User: The target is an ASCH domain-containing protein from Gammaproteobacteria.

Target sequence: MFQGGILKAISVVSPWGDMIASGEKTLEIRSWKPDVIPMMDVALVQNKAPLHQDGQEDPNGYVVAIIDIVGCKPWIIEDSRQGGCDESEFISGYLAWEISNVRKLSKQVNVTAKRKFYTLTNSEAKAIAKWSET

Starting binder: DEEEEIRREILEILKILQKRYDKFKKILKFLEENNGSFAAIAEVEEILKILRAAMRKLDFMLPTDQ

Here is the predicted structure of the unmutated complex.
């Protein structure tokens, strides 16, 4: 349960966030590592418009879950399905972030999606705290 | 300049695929909630898998790693 304070967020493009929220995908695949591990109570934001340049934002993001990021390891072909793909879709050279403790929201919270880790506004964090209890 | 055009085309295709994916997710939900046949559900699930695979391949072509 999120208890307030500064809320960090990370964005993923649709539909990979829904797959994390459902438990179908337990590894988030990135070429870079989190600043700290473990990182608790991270808002997982899903958006449709891929953010491919610094400074790009998508105002149509929404929080699909609150997650904990508990590990980071090389992504290997044997873990493809946990990363949300078949082995035929595997590409080496990435890191797998281990996702744990997925907590869905009872109501959709719209947030602006940004690149990398970012801090949600106070109003966004308040809305998430309100709807994080099922 | 050619790279920019190709990137814009890939982004547009991703938008189209995401839109189709959303529509088939709605169809899947409808079938599940209205006693749809096992066969129809399996067909929609396969379509969703194909769409995800296509989106993943295109996503790896972009330096979007957001």
């Amino acid at each position: 349960m999120f208890q307030g304070g500064i809320l960090k967020a990370i964005s993923v493009v649709s539909p990979w966030g829904d797959m994390i929220a459902s438990g179908e995908k337990t590894l988030e695949i990135r070429s870079w590592k989190p600043d700290v591990i473990p990182m608790m109570d991270v808002a997982l934001v899903q958006n449709k418009a891929p953010l491919h340049q610094d400074g790009q934002e998508d105002p149509n993001g929404y929080v699909v879950a609150i997650i904990d990021i508990v590990g980071c390891k090389p992504w290997i072909i044997e873990d493809s399905r946990q990363g949300g793909c078949d082995e035929s879709e595997f590409i080496s050279g990435y890191l797998a972030w281990e996702i744990s403790n997925v907590r869905k929201l009872s109501k959709q919270v719209n947030v602006t999606a940004k690149r990398k880790f970012y801090t949600l506004t106070n109003s966004e964090a308040k809305a998430i705290a309100k709807w994080s209890e099922t | 300049d050619e790279e920019e055009e190709i990137r814009r085309e890939i982004l547009e295709i991703l938008k189209i695929l995401q839109k189709r994916y959303d529509k088939f997710k709605k169809i899947l939900k409808f079938l599940e909630e209205n006693n749809g046949s096992f066969a129809a559900i399996a067909e929609v699930e396969e379509i969703l898998k194909i769409l995800r695979a296509a989106m993943r391949k295109l996503d790896f072509m972009l330096p979007t790693d957001q």

All structures and outcomes here are a model's predictions, plausible but unverified by measurement.

Tell me whether the binder swaps L11V/L14I affect binding.

Expert: They seem to: predicted binding improves, and this design becomes the reference, the one that further swaps build on. In the binder's first helix, Leu11 rests against target Pro50 and His52, while Leu14 only grazes Pro50. Afterwards, Val11 gives up His52, but both it and Ile14 pack against Pro50. Two branched, nonpolar side chains may fit that ring better, though neither swap can take the credit alone.

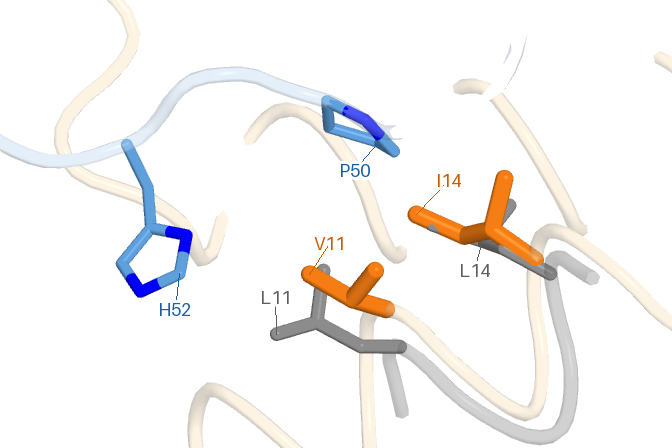
L11V/L14I beside target Pro50 and His52, with old side chains gray, new ones orange and target residues blue. These views use one predicted model apiece and draw its polar contacts as dashes; the text counts only contacts that most of the models share.

User: Does K15E/M55Y leave the target bound more firmly than the reference does?

Expert: No, far less firmly in the prediction. In the reference, binder Lys15 in the first helix touches target Ala49, and binder Met55 in the second lies against target Pro15 and Trp16. The variant cannot be placed reliably, so its contacts are unknown. A rigid tyrosine might not fit where flexible methionine does, but the charge reversal could also be responsible.

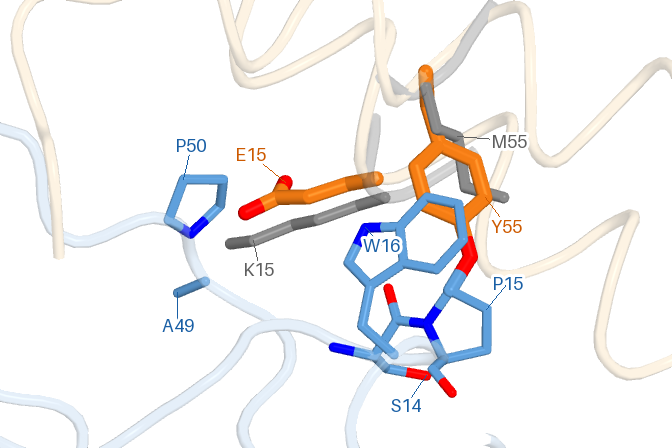
K15E/M55Y with target Ser14, Pro15, Trp16, Ala49 and Pro50.

User: Does E4R/K49L favour binding or disfavour it?

Expert: It disfavours predicted binding. Binder Glu4, early in the first helix, hydrogen-bonds to target Gln53, which Arg4 hardly reaches. Binder Lys49 only brushes target Glu89, and Leu49 finds no lasting partner. Binder Arg56 also loses its salt bridge to Glu89. The lost polar contacts may explain the decline.

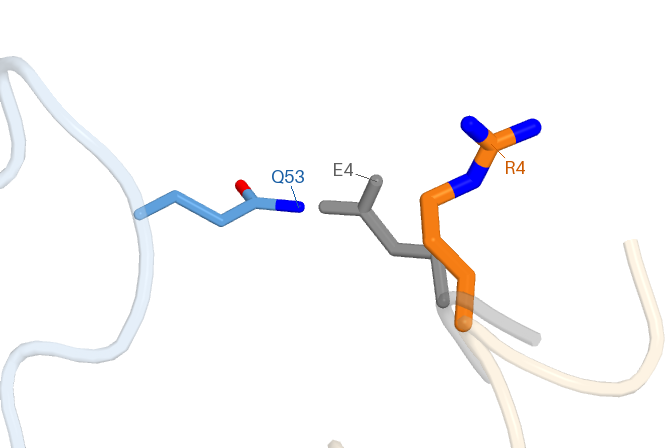
E4R beside target Gln53.

User: Tell me whether R7H/P63L affects binding.

Expert: It doesn't appear to: predicted binding is about the same, so the reference stays. Binder position 7 leans on target His52 as either arginine or histidine. In the binder's tail loop, Pro63 skims His52, while Leu63 skims target Tyr94. One contact survives and a marginal one is traded for another, which is consistent with little change.

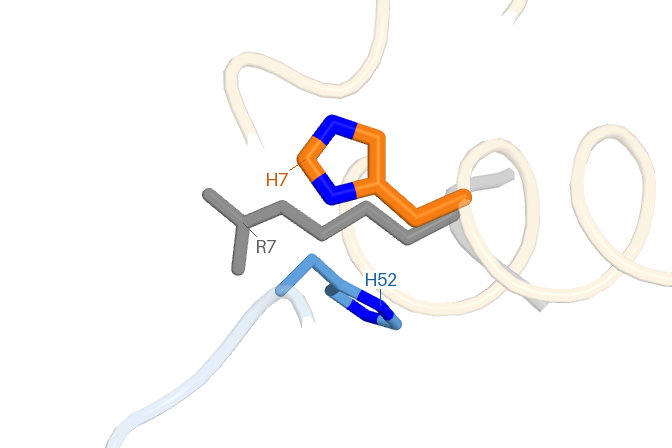
R7H beside target His52.

User: I'm curious whether Q18D/K25G holds the target more firmly than the reference.

Expert: No, the modelled hold is far weaker, with no dependable pose. In the first helix, binder Gln18 hydrogen-bonds to the target backbone at Ser14 and Lys48, whereas binder Lys25 scarcely meets target Glu24. Aspartate is shorter than glutamine and lacks its hydrogen-bond donor, and glycine tends to destabilize helices. Either could account for the loss.

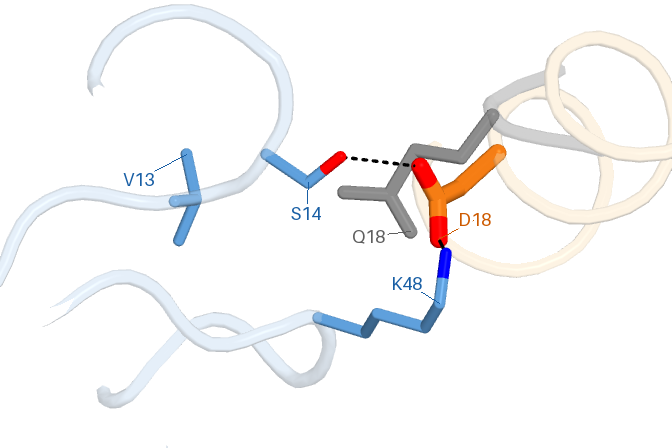
Q18D with target Val13, Ser14 and Lys48.

User: Is binding favoured or disfavoured by E4R/I14L?

Expert: Disfavoured, according to the model. Binder Arg4 again loses the hydrogen bond that Glu4 makes to target Gln53, while binder Leu14 packs against target Pro50 as Ile14 does. Both rounds containing E4R fare worse, which casts suspicion on that swap without isolating it.

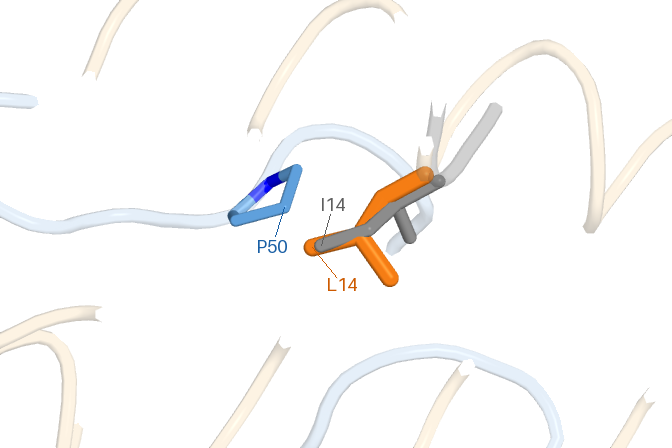
I14L beside target Pro50.

User: Tell me whether D59K changes how the binder binds.

Expert: It seems to: computed binding improves, and D59K joins the reference. In the binder's second helix, Asp59 hardly reaches target Val13 and Pro50. Lys59 packs against target Val13 and Trp16. This is a lone swap, so the gain belongs to it. Lysine's long hydrocarbon stem probably suits this nonpolar patch better than a short carboxylate does. Binder Arg56 also loses a backbone hydrogen bond to target Gly83, but no longer sits near the like charge of target Lys25.

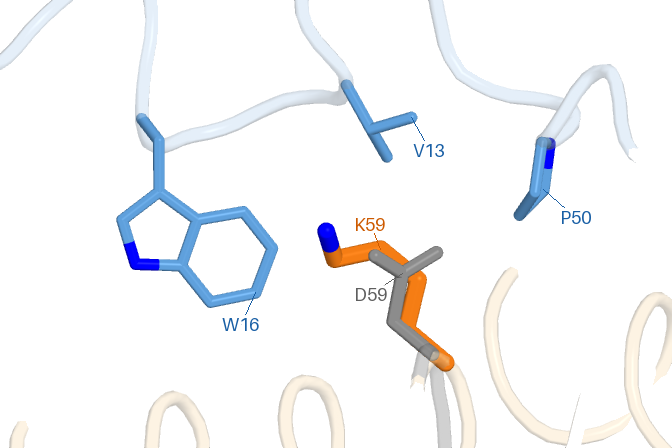
D59K with target Val13, Trp16 and Pro50.

User: Does T64S leave the target more firmly bound than the reference does?

Expert: No, about as firmly in the prediction, so Thr64 stays. At this tail position, both threonine and serine hydrogen-bond to target Arg115 and the backbone of target His52. Their shared hydroxyl seems to be what counts, with threonine's methyl adding little.

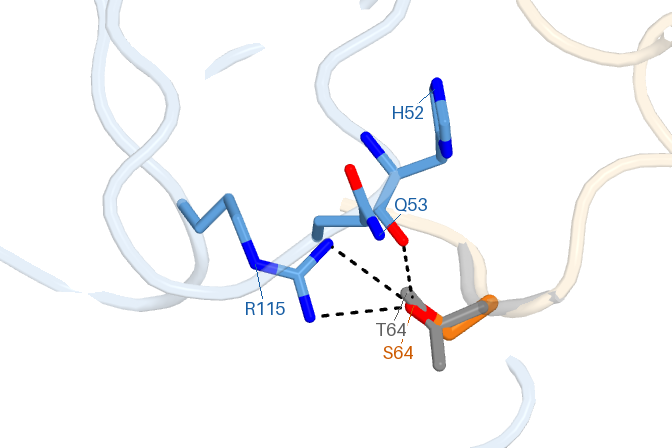
T64S with target His52, Gln53 and Arg115.

User: Does K49R/R56W favour binding or disfavour it?

Expert: It favours predicted binding, and both second-helix swaps enter the reference. Binder Arg49 keeps the salt bridge that Lys49 now makes with target Asp86. Binder Arg56 packs against target Trp16 and Cys85, bonds to the Gly84 backbone and pairs with Glu89. Trp56 keeps that packing, adds target Ile29 and Trp75, and hydrogen-bonds to the Glu89 backbone. A broad indole ring plausibly fills this largely nonpolar site well enough to outweigh the lost salt bridge, although the round does not separate the two swaps.

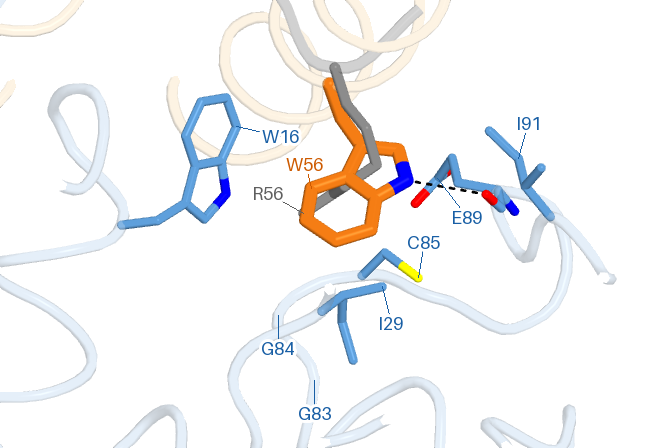
R56W with target Trp16, Ile29, Gly84, Cys85 and Glu89.

User: Tell me whether R52W/L62H has an effect on binding.

Expert: It seems to: predicted binding weakens sharply. In the second helix, binder Arg52 lies against target Pro15 and Met19. Trp52 keeps Met19 but leaves Pro15 for Gly84 and Cys85, and the neighbouring salt bridge from binder Arg49 disappears. In the tail, Leu62 packs against target Pro50 and His52, while His62 makes no stable contact. Added bulk at one site and lost nonpolar packing at the other may both contribute.

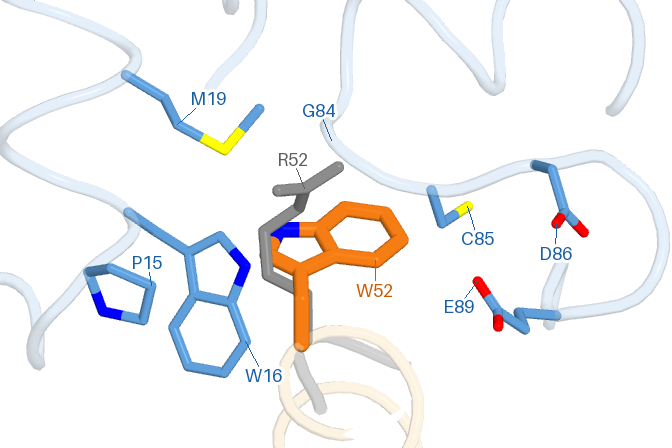
R52W with target Pro15, Met19, Gly84, Cys85 and Asp86.

User: I'd appreciate your insight on whether R7L/Y21Q binds more firmly than the reference.

Expert: No, it is expected to bind less firmly. Both first-helix positions keep their partners: Leu7 touches target His52 as Arg7 does, and Gln21 touches target Pro15 as Tyr21 does. The contacts alone don't explain the drop, though an aromatic ring often packs against proline better than an amide can.

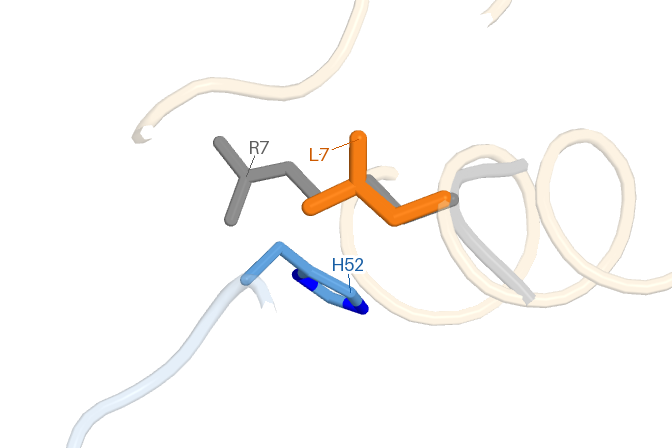
R7L beside target His52.

User: Does Y21L/A53H work for binding or against it?

Expert: Strongly against it, in the model. Binder Leu21 retains tyrosine's contact with target Pro15. In the second helix, His53 keeps alanine's packing against target Glu89 and adds a hydrogen bond. Meanwhile, the binder's tail loses contacts with target His52 and Arg115. The cause is unclear, but an extra hydrogen bond evidently guarantees nothing, and both rounds replacing Tyr21 do worse.

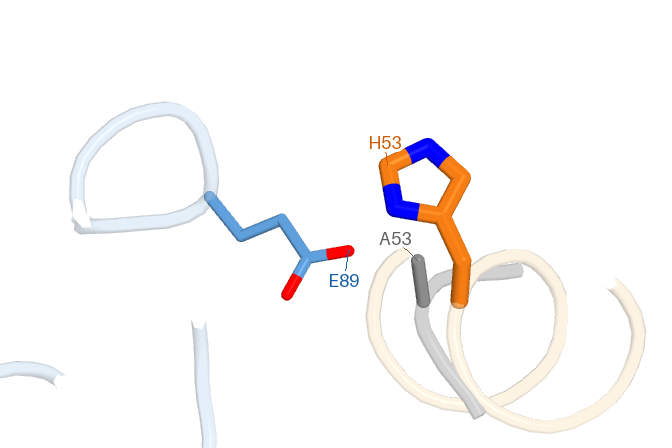
A53H beside target Glu89.

User: Tell me whether D22E/W56I affects binding.

Expert: It seems to: modelled binding weakens. Binder position 22, in the first helix, forms a salt bridge with target Lys48 as either aspartate or glutamate. Binder Ile56 still meets target Trp16 and Cys85, but lacks tryptophan's reach to Ile29 and Trp75 and its bond to the Glu89 backbone. This suggests that the site rewards more than hydrophobicity alone, though D22E may share the blame.

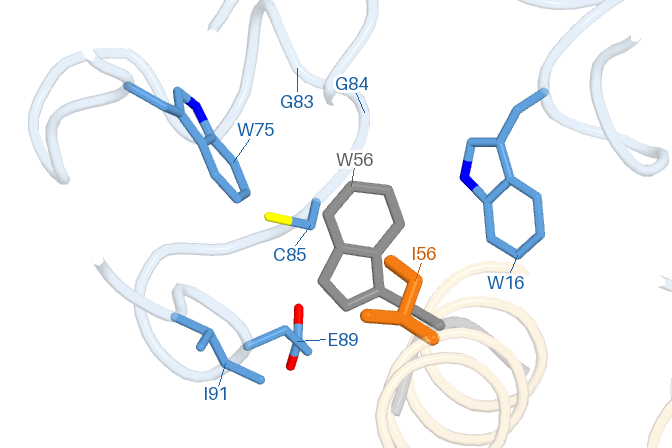
W56I with target Trp16, Trp75, Cys85 and Glu89.

User: Is the target held more firmly with P63N/T64D than with the reference?

Expert: No, far less firmly, the prediction says. In the reference tail, Pro63 rests on target His52, and Thr64 bonds to that residue's backbone and to target Arg115. In the variant, the binder sits differently: Asn63 engages target Val13, Trp16, Glu28 and Arg30, and Asp64 engages target Ser31, Trp32 and Tyr94. However, binder Ile14, Lys15 and Gln18 lose contacts with target Pro50, Ala49 and Ser14, respectively. The new tail contacts apparently come at the first helix's expense.

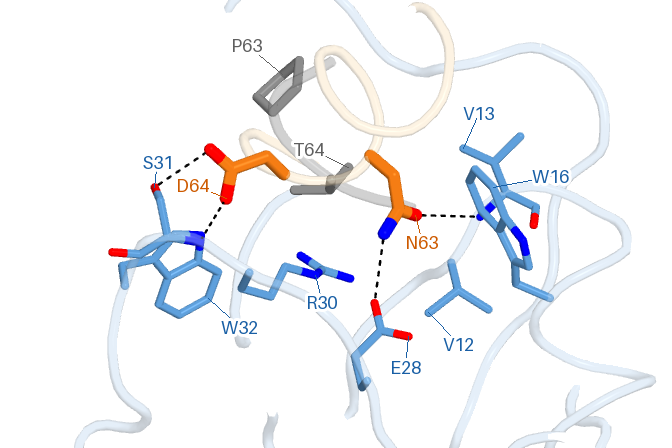
P63N/T64D, with the old binder overlaid on the new pose, near target Val13, Trp16, Glu28, Arg30, Ser31 and Trp32.

User: Does F60N/D65L favour binding or disfavour it?

Expert: It greatly disfavours computed binding. Binder Phe60, late in the second helix, packs against target Ile91 and Tyr94, which the smaller, polar Asn60 only grazes. In the tail, Asp65 touches target Arg30 and hydrogen-bonds to Ser31, Trp32 and, through its own backbone, Arg115. Leu65 holds on to none of them. Each swap looks mismatched, one putting a polar group on a nonpolar patch and the other doing the reverse.

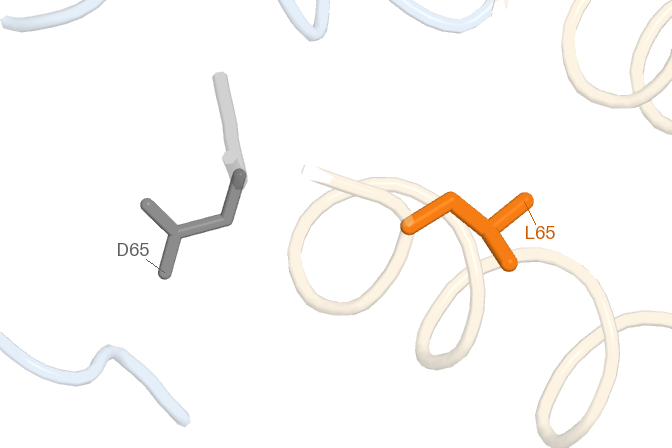
D65L, with the old binder overlaid on the new pose and no target residue near enough to draw.

User: Tell me whether R52Q/F60H makes a difference to binding.

Expert: It seems to: predicted binding becomes much weaker. In the reference, binder Arg52 covers target Pro15 and Met19, and binder Phe60 covers target Ile91 and Tyr94. The variant has no trustworthy placement to compare. Glutamine is shorter than arginine and histidine more polar than phenylalanine, so packing may suffer at both sites.

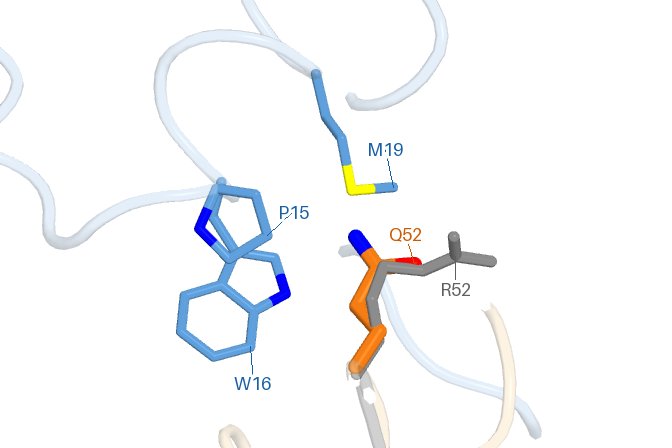
R52Q, with the variant overlaid on the reference pose, near target Pro15, Trp16 and Met19.

User: I'm curious whether P63A/D65A leaves the target more firmly bound than the reference does.

Expert: No, less firmly, as modelled. Binder position 63 moves from target His52 to Val13 and Trp16. Binder Ala65 loses aspartate's hydrogen-bond network and makes only a backbone bond to target Lys116. The binder shifts, again losing first-helix contacts with target Pro50, Ala49 and Ser14. Proline's rigidity might help position the tail, but the earlier round containing P63L is neutral, so losing Asp65 may matter more.

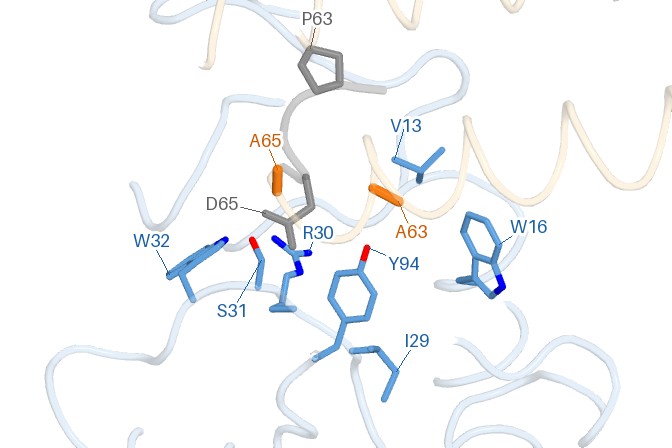
P63A/D65A with target Val13, Trp16, Arg30, Ser31 and Trp32.

User: Which design is best overall?

Expert: The one carrying L11V/L14I/K49R/R56W/D59K. It is predicted to bind far better than the starting design, with a confidently modelled interface.

Final binder: DEEEEIRREIVEIIKILQKRYDKFKKILKFLEENNGSFAAIAEVEEILRILRAAMWKLKFMLPTDQ

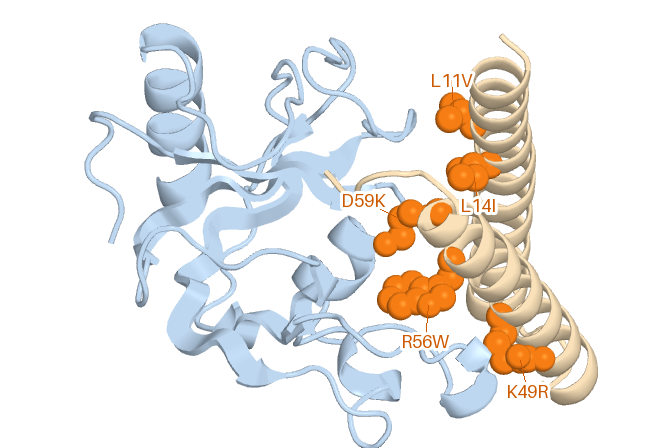
The final complex, with the target pale blue, the binder pale orange and side chains that differ from the start as orange spheres.

User: What does this target want from a binder?

Expert: Most swaps come in pairs, so individual preferences are largely inferred. On the binder's first helix, the predictions favour branched, nonpolar Val11 and Ile14 against target Pro50, and aromatic Tyr21 against target Pro15. They also favour keeping the hydrogen bonds of binder Glu4 and Gln18, while an acid at position 22 pairs with target Lys48.

On the second helix, they favour a large aromatic at 56, reaching target Trp16, Ile29 and Trp75, and phenylalanine at 60 against target Ile91 and Tyr94. Long, flexible side chains at binder positions 52, 55 and 59 cover the surface around target Pro15 and Trp16, with Lys59 the best-supported single gain. A positive charge at 49 meets target Asp86. In the tail, they favour nonpolar Leu62, a hydroxyl at 64 and the hydrogen-bonding Asp65.

The predictions argue against arginine at binder position 4, bulky rings at 52, 53 or 55, polar replacements at 60 or 62, and tail changes that gain local contacts while pulling the first helix out of place.